The surface this antibody Fv covers is a helix rich in acidic and polar side chains, followed by a largely hydrophobic loop near the C-terminus. The target is a nucleoid-associated protein from an unclassified member of the Deltaproteobacteria. All structures and binding effects here come from computation, not measurement.

Target sequence: MQKKVDQVREQLRDREVSAELAAGKVRVTVTCAGHLRQIHVDPSLLQEEGLEMTLDLVVTAANKALDEADQTVDSEITKATGGLRIPGINN

Starting Fv: VH: QVQLVQSGAEVKKPGSSVKVSCKASGGTFSKHPIGWVRQAPGQGLEWMGVILPSSGKTDYPQRFQGRVTITADESTATAYMELRSLRSDDTAVYYCARIDWDEHGFVYFAYWGQGTLVTVSS VL: DIQMTQSPSSLSASVGDRVTITCRASDMILRLLNWYQHKPGEAPKLLIYSLNRLYTGVPSRFSGSGSGTDFTLTINNLQPEDFATYYCQQVFLAPLSFGGGTKVEIK

This is the structural model for those sequences.
Amino acid sequence: MQKKVDQVREQLRDREVSAELAAGKVRVTVTCAGHLRQIHVDPSLLQEEGLEMTLDLVVTAANKALDEADQTVDSEITKATGGLRIPGINN
Amino acid sequence: QVQLVQSGAEVKKPGSSVKVSCKASGGTFSKHPIGWVRQAPGQGLEWMGVILPSSGKTDYPQRFQGRVTITADESTATAYMELRSLRSDDTAVYYCARIDWDEHGFVYFAYWGQGTLVTVSS
Amino acid sequence: DIQMTQSPSSLSASVGDRVTITCRASDMILRLLNWYQHKPGEAPKLLIYSLNRLYTGVPSRFSGSGSGTDFTLTINNLQPEDFATYYCQQVFLAPLSFGGGTKVEIK
């Protein structure tokens, strides 16, 4: 069990997940190992909302991306381990 | 929208059996597993098992294996839980619940029946 | 089988308080943990699923956190309708076991 979990985490470590806010003016990309890869901010957002709001949006997008990465890893681990034995549920 | 309606309360003697029904409406009965959970007085919630109505496939915890039978009838959109060889410690409220999942396959129980009190006494 | 241990078994709190309830799994369950509210005479109500996802219609004063084996339900600004018993449930490995419950009572 634990050995297979470690294998799935290693296989996914460089897989990228992104989240967007403000109609795509903020986009953050992370890896499934939890490393930031890219932050995109449209310069117009700074002009329209100011620095404080823009940074709040970046933090929110980053946390969304990290949460989605965690969900992706956990979904793949569940599939690989055959954990849940509920008829009709995809593992 | 989705509703689960259970059969009424029952009083049973030790050694007998009980069969609780759970009728679903307002959704797709066949594709969602139906789980069963009970709560004895003063106790927490206890998982009893599950059925997928479309296949009839079931899974039961070891402690209930051999005593519980869960069935489903697609034509009436009704699931049933039968508990045999009743003992006084089987006195509990019995719930059915529909099992759903999100986009990642993570399951949750959002729709529950109202509960059926089964009292086992001599 | 995976056992779920909740603490405390009961607590007393006042309206407006922040309360925390913990749940520990006997083995790793990833993020596959749900929280339910249960009041006498009613069916359990789903609050949180998949660790931290708030179910539709549940007030934002409820939140979930944790990882691996240790999990927390937090209720901010406790309201009169929040006095109930709370259960965690792991959905990683059948049998889908529940914690023993935490009763939140009015002080």

Numbering runs sequentially along each chain. The target helix, from Asp67 to Thr81, meets CDR-H3, CDR-L1 and CDR-L2, while the loop, notably Leu84, Ile86, Pro87 and Ile89, lies against the heavy-chain CDRs and CDR-L3. Each design is compared with the baseline, the best sequence so far, which is initially this Fv.

Scoring heavy-chain F106I with light-chain L96M predicts poorer binding. Heavy-chain Phe106 lies against Gln71, Asp74 and Ser75 of the target helix, where isoleucine finds no lasting contact. The methionine keeps target Leu84 but loses Ile86, and the backbone hydrogen bond from light-chain Phe92 to target Leu84 disappears. Light-chain Arg31 gains salt bridges to target Asp70 and Asp74, apparently too little compensation.

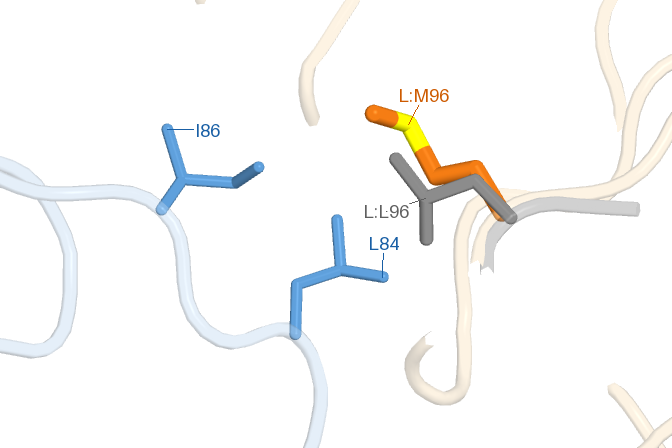
Light-chain L96M beside target Leu84 and Ile86, with the old side chain gray, the new one orange and the target blue. The close-ups each come from a single predicted structure, whose polar contacts are dashed; the text goes by what most predictions agree on, which may be fewer bonds.

Incorporating heavy-chain D102E and light-chain F92Y is expected to reduce affinity. In the baseline, heavy-chain Asp102 only grazes target Gln71, and light-chain Phe92 pairs its backbone with target Leu84. Both changes are conservative, but the variant cannot be placed reliably, so contacts cannot tell us which is responsible.

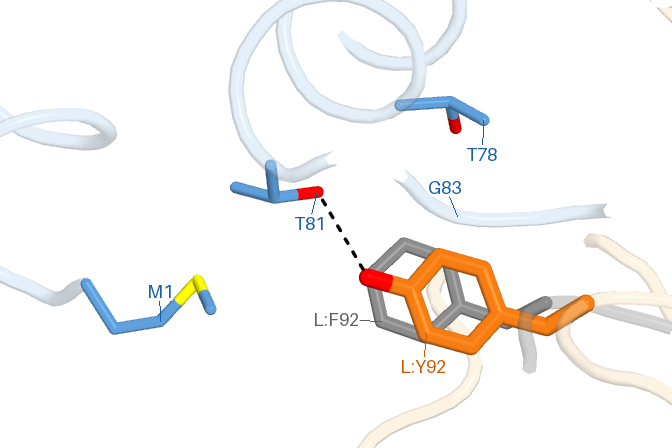
Light-chain F92Y with target Met1, Thr78, Thr81 and Gly83.

With heavy-chain F106E and light-chain R31K adopted, the Fv is predicted to bind far more loosely. No dependable complex emerges. Light-chain Arg31 normally forms a salt bridge to target Asp67, rests on Gln71 and Asp74, and makes a backbone hydrogen bond with Asp74. Lysine keeps the charge but lacks the broad guanidinium group, and the glutamate would bring a negative charge near target Asp74. Either could hurt.

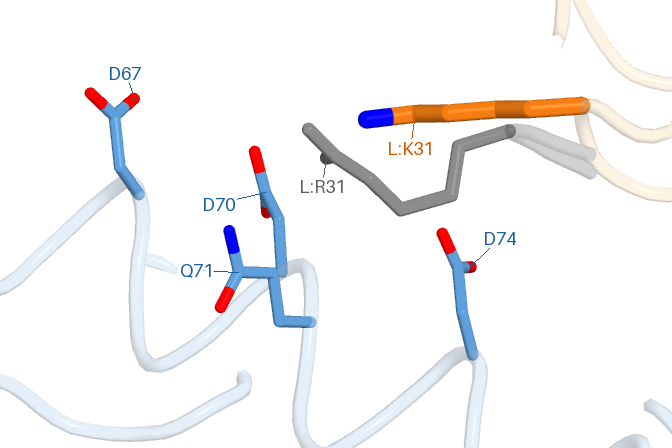
Light-chain R31K with target Asp67, Asp70, Gln71 and Asp74.

If light-chain L30Q and R31N go ahead, the baseline is expected to remain much the better binder. The new arrangement is uncertain. Glutamine replaces a leucine that covers target Asp74 and Ile77, and asparagine is short and uncharged, so hydrophobic packing and the salt bridge are at risk together.

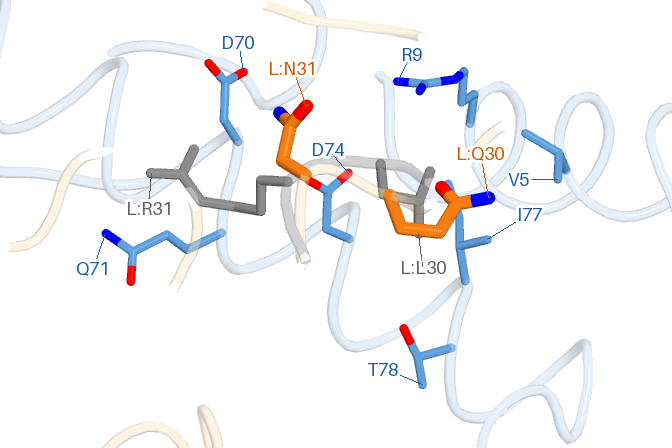
Light-chain L30Q and R31N, laid onto the baseline pose, near target Asp70, Gln71, Asp74 and Ile77.

The light-chain R31T mutant is predicted to bind far less avidly than the baseline. Here the arginine is replaced alone, and that is enough to leave the binding mode unresolved. Threonine has neither its reach nor its charge, which suggests that the acidic target helix needs a long, basic partner here.

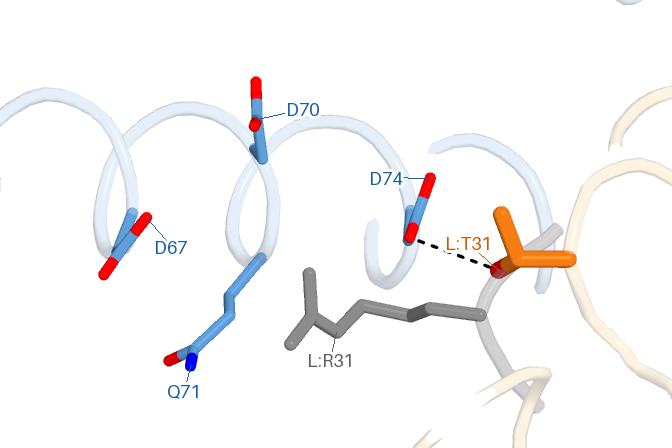
Light-chain R31T with target Asp67, Asp70, Gln71 and Asp74.

Scoring heavy-chain P33L with H104G points to much poorer predicted binding. In CDR-H1, Pro33 supports target Ile86 and Ile89. In CDR-H3, His104 hydrogen-bonds to target Glu68, lies on Gln71 and makes a backbone hydrogen bond with Ser75. Leucine may crowd the target loop and glycine may loosen CDR-H3, but no trustworthy model distinguishes these possibilities.

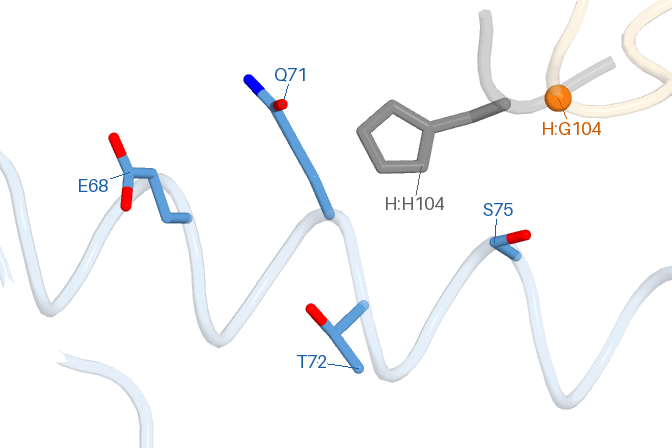
Heavy-chain H104G with target Glu68, Gln71, Thr72 and Ser75.

Incorporating heavy-chain L52N is expected to leave affinity about the same. Like the leucine, asparagine sits against target Pro87, and it adds a hydrogen bond to that residue's backbone. Meanwhile heavy-chain Val107 loses target Ile89. The gain and loss may cancel, and the starting Fv remains the baseline.

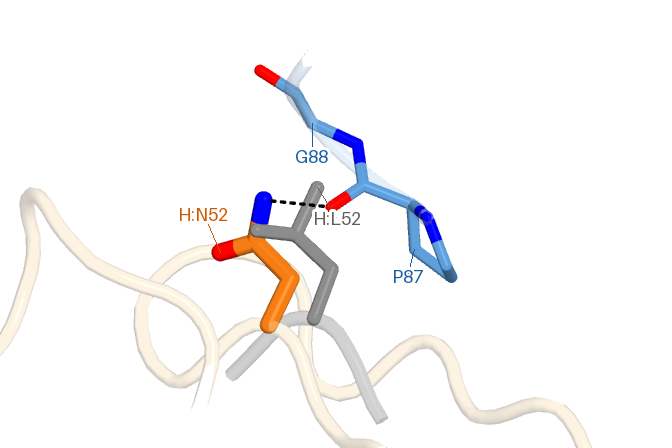
Heavy-chain L52N beside target Pro87 and Gly88.

Once heavy-chain F106T is adopted, the modelled Fv binds about as before. Threonine gives up the ring's contacts with target Gln71, Asp74 and Ser75, and light-chain Phe92 and Leu96 both let go of target Leu84. However, heavy-chain Asp59 gains a salt bridge to target Arg85, and light-chain Arg31 reaches target Asp70. The ring therefore seems dispensable when the interface can readjust. The substitution is not kept.

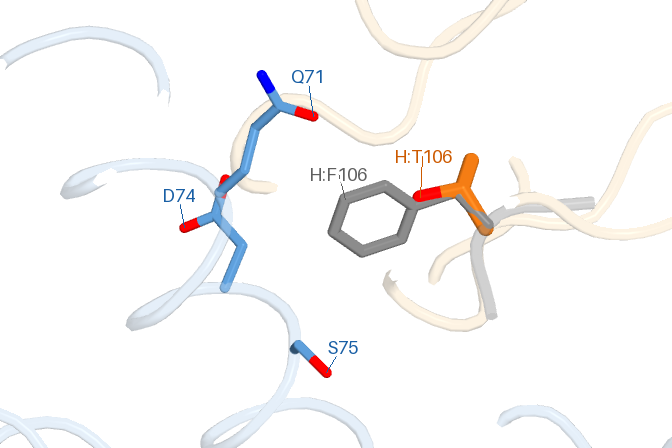
Heavy-chain F106T with target Gln71, Asp74 and Ser75.

If light-chain L32G goes ahead, the baseline is predicted to be the better binder. The leucine only brushes target Thr78, yet removing it costs contacts elsewhere: light-chain Arg31's backbone hydrogen bond with target Asp74, heavy-chain Phe106's packing on target Gln71, and light-chain Leu96's on target Leu84. Light-chain Phe92 picks up target Thr78 instead. I infer that the leucine holds its neighbours in position, which flexible glycine cannot do.

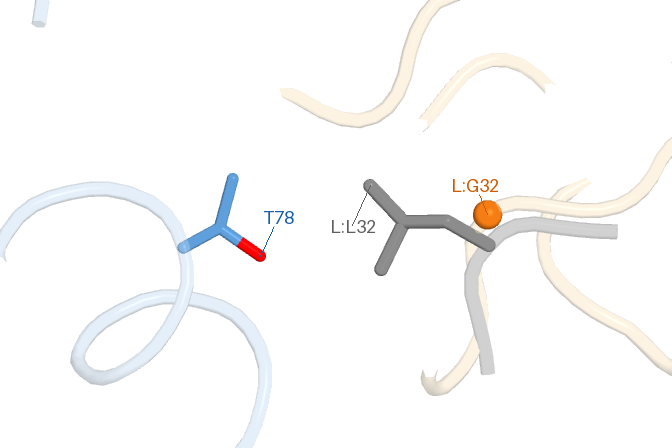
Light-chain L32G beside target Thr78.

The light-chain V91P mutant is expected to bind far less avidly. Valine has only marginal contact with target Leu84, so lost packing hardly explains this, and the variant has no well-defined placement. Proline may distort CDR-L3 just before light-chain Phe92, whose backbone pairs with the target.

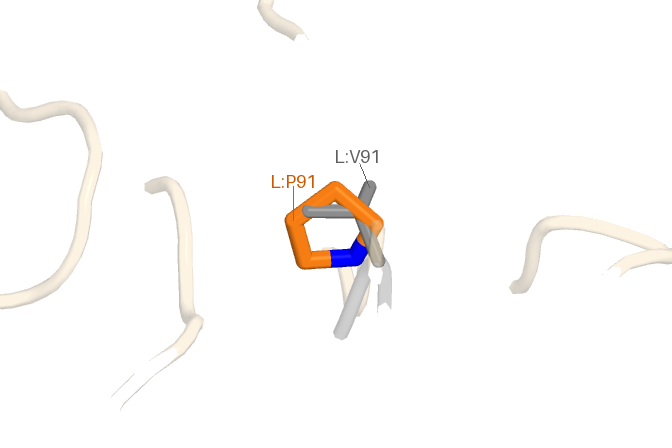
Light-chain V91P, with no target residue close enough to be drawn.

Scoring heavy-chain F106P with light-chain R31L predicts much poorer binding. The complex is too uncertain to inspect. Leucine cannot replace the salt bridge to target Asp67, consistent with the other arginine replacements, while proline removes the ring from the target helix and may also strain CDR-H3.

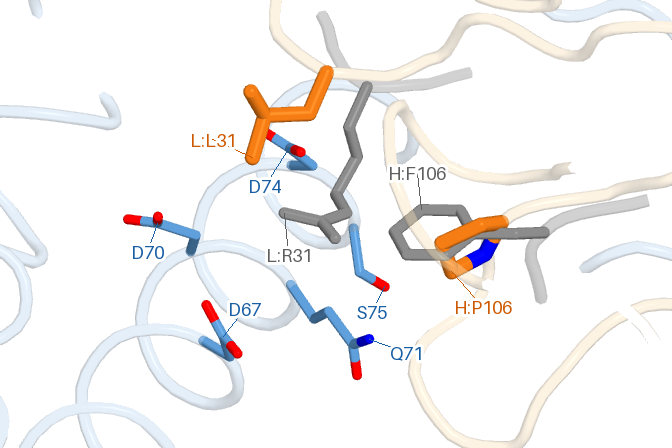
Light-chain R31L and heavy-chain F106P with target Asp67, Asp70, Gln71, Asp74 and Ser75.

Incorporating heavy-chain F106Y and light-chain V91I is expected to reduce affinity sharply. These add only a hydroxyl near target Asp74 and a methyl near target Leu84, yet no convincing arrangement is found. Crowding is possible, but the contacts offer no explanation and neither change is isolated.

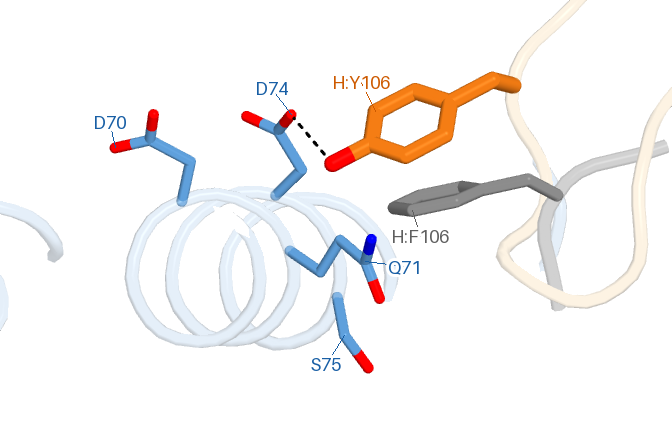
Heavy-chain F106Y with target Asp70, Gln71, Asp74 and Ser75.

With light-chain F92V in place, the Fv is predicted to bind far more loosely. Its position on the target becomes doubtful. Valine could in principle make the same backbone hydrogen bond to target Leu84, so the ring probably matters too, perhaps by filling the space where the target helix ends.

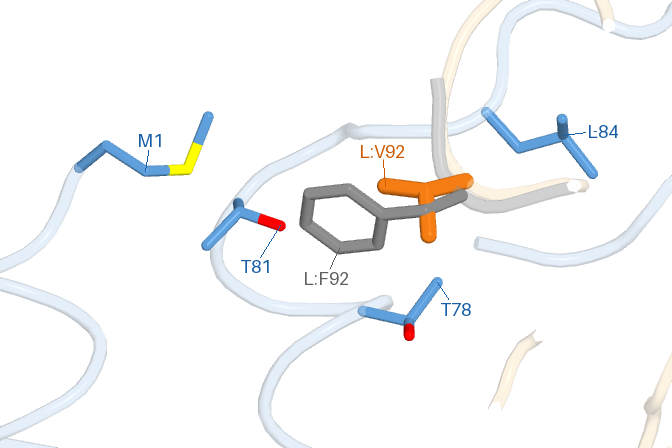
Light-chain F92V, laid onto the baseline pose, with target Met1, Thr78, Thr81 and Leu84.

If heavy-chain H104Y goes ahead, the baseline is predicted to be outperformed. Tyrosine gives up histidine's hydrogen bond to target Glu68, but keeps the backbone hydrogen bond with Ser75 and spreads over Gln71, Thr72 and Ser75. Light-chain Arg31 also gains a salt bridge to target Asp70. Broad aromatic cover of the helix seems worth more than the lost polar contact, and this design becomes the baseline.

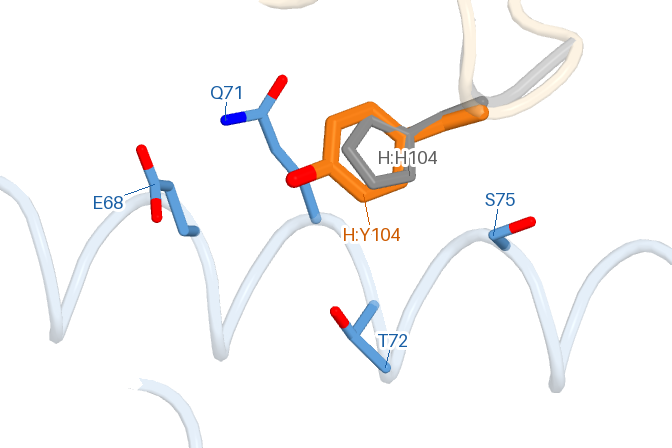
Heavy-chain H104Y with target Glu68, Gln71, Thr72 and Ser75.

The light-chain A94Q and L96V mutant is expected to bind much as the new baseline does. Alanine scarcely reaches target Arg85, whereas glutamine hydrogen-bonds to its backbone and rests against Leu84. The shorter valine keeps target Leu84 but loses Ile86. These effects may offset each other, and neither substitution is kept.

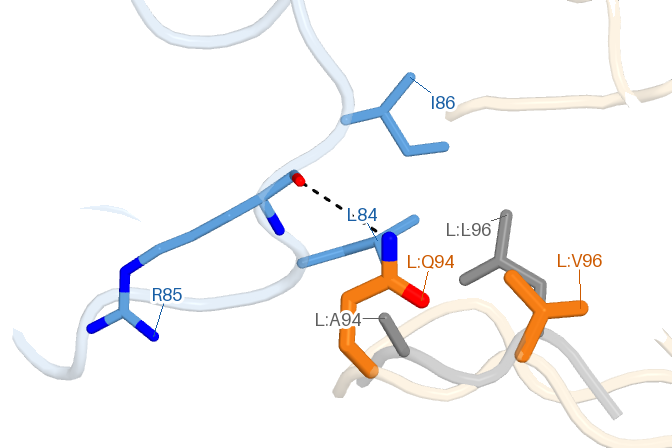
Light-chain A94Q and L96V with target Leu84, Arg85 and Ile86.

Scoring light-chain F92Y with A94I predicts better binding. In the baseline, the phenylalanine touches target Met1. Tyrosine instead lies against target Thr78 and Gly83 and hydrogen-bonds to Thr81, preserving the backbone pairing with Leu84. Isoleucine gives target Arg85 a packing partner that alanine barely supplied, and light-chain Leu32 gains target Leu84 as light-chain Leu96 loses it. F92Y fared worse earlier, alongside heavy-chain D102E and without heavy-chain H104Y, so the credit belongs to the pair in this background. Both enter the baseline.

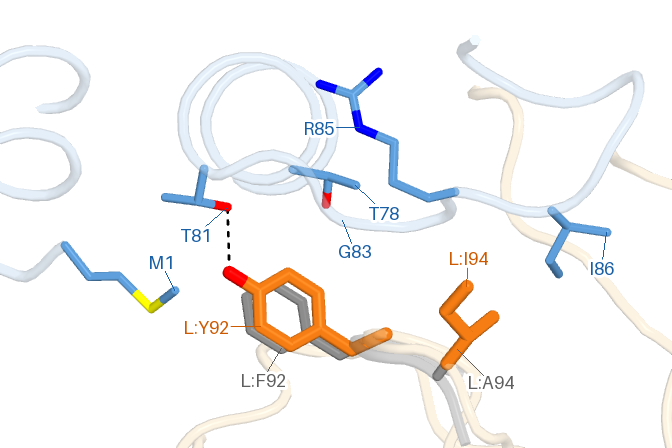
Light-chain F92Y and A94I with target Thr78, Thr81, Gly83 and Arg85.

Incorporating light-chain L30Q and L96F is expected to reduce affinity greatly. The model settles on no clear complex. Glutamine may cover target Asp74 and Ile77 less well than leucine, and phenylalanine may be too bulky beside target Ile86. L30Q is never tested alone, so its share remains unknown.

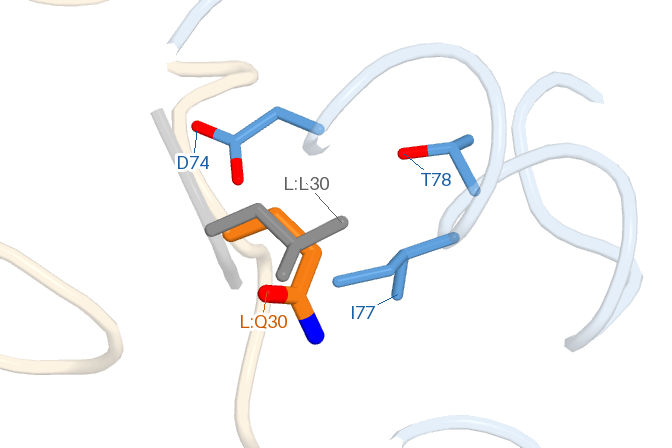
Light-chain L30Q with target Asp74, Ile77 and Thr78.

The best design overall carries heavy-chain H104Y with light-chain F92Y and A94I. Its interface is modelled with confidence, and it is predicted to bind far better than the starting Fv.

Final Fv: VH: QVQLVQSGAEVKKPGSSVKVSCKASGGTFSKHPIGWVRQAPGQGLEWMGVILPSSGKTDYPQRFQGRVTITADESTATAYMELRSLRSDDTAVYYCARIDWDEYGFVYFAYWGQGTLVTVSS VL: DIQMTQSPSSLSASVGDRVTITCRASDMILRLLNWYQHKPGEAPKLLIYSLNRLYTGVPSRFSGSGSGTDFTLTINNLQPEDFATYYCQQVYLIPLSFGGGTKVEIK

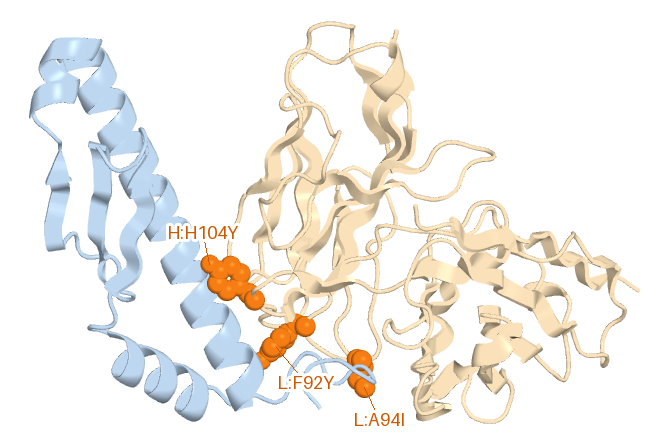
The whole final complex, with the target pale blue, the Fv pale orange and side chains that differ from the start as orange spheres.

Along the target helix, the predictions favor arginine at light-chain 31, facing target Asp67, Asp70 and Asp74, and tyrosine at heavy-chain 104, covering target Gln71, Thr72 and Ser75. Where the helix ends, they favor an aromatic residue at light-chain 92 with its backbone paired to target Leu84, best as tyrosine accompanied by isoleucine at light-chain 94. The target loop sits in a mostly hydrophobic cradle that includes heavy-chain Pro33, Val50, Trp101 and Val107 and light-chain Leu96. Heavy-chain 52 tolerates asparagine and heavy-chain 106 threonine, without predicted gain.

The predictions argue against replacing light-chain Arg31, shrinking light-chain 92 to valine, or putting glycine at light-chain 32 or proline at light-chain 91. Those last positions make little direct contact at the start, but appear to shape the loops that hold the target.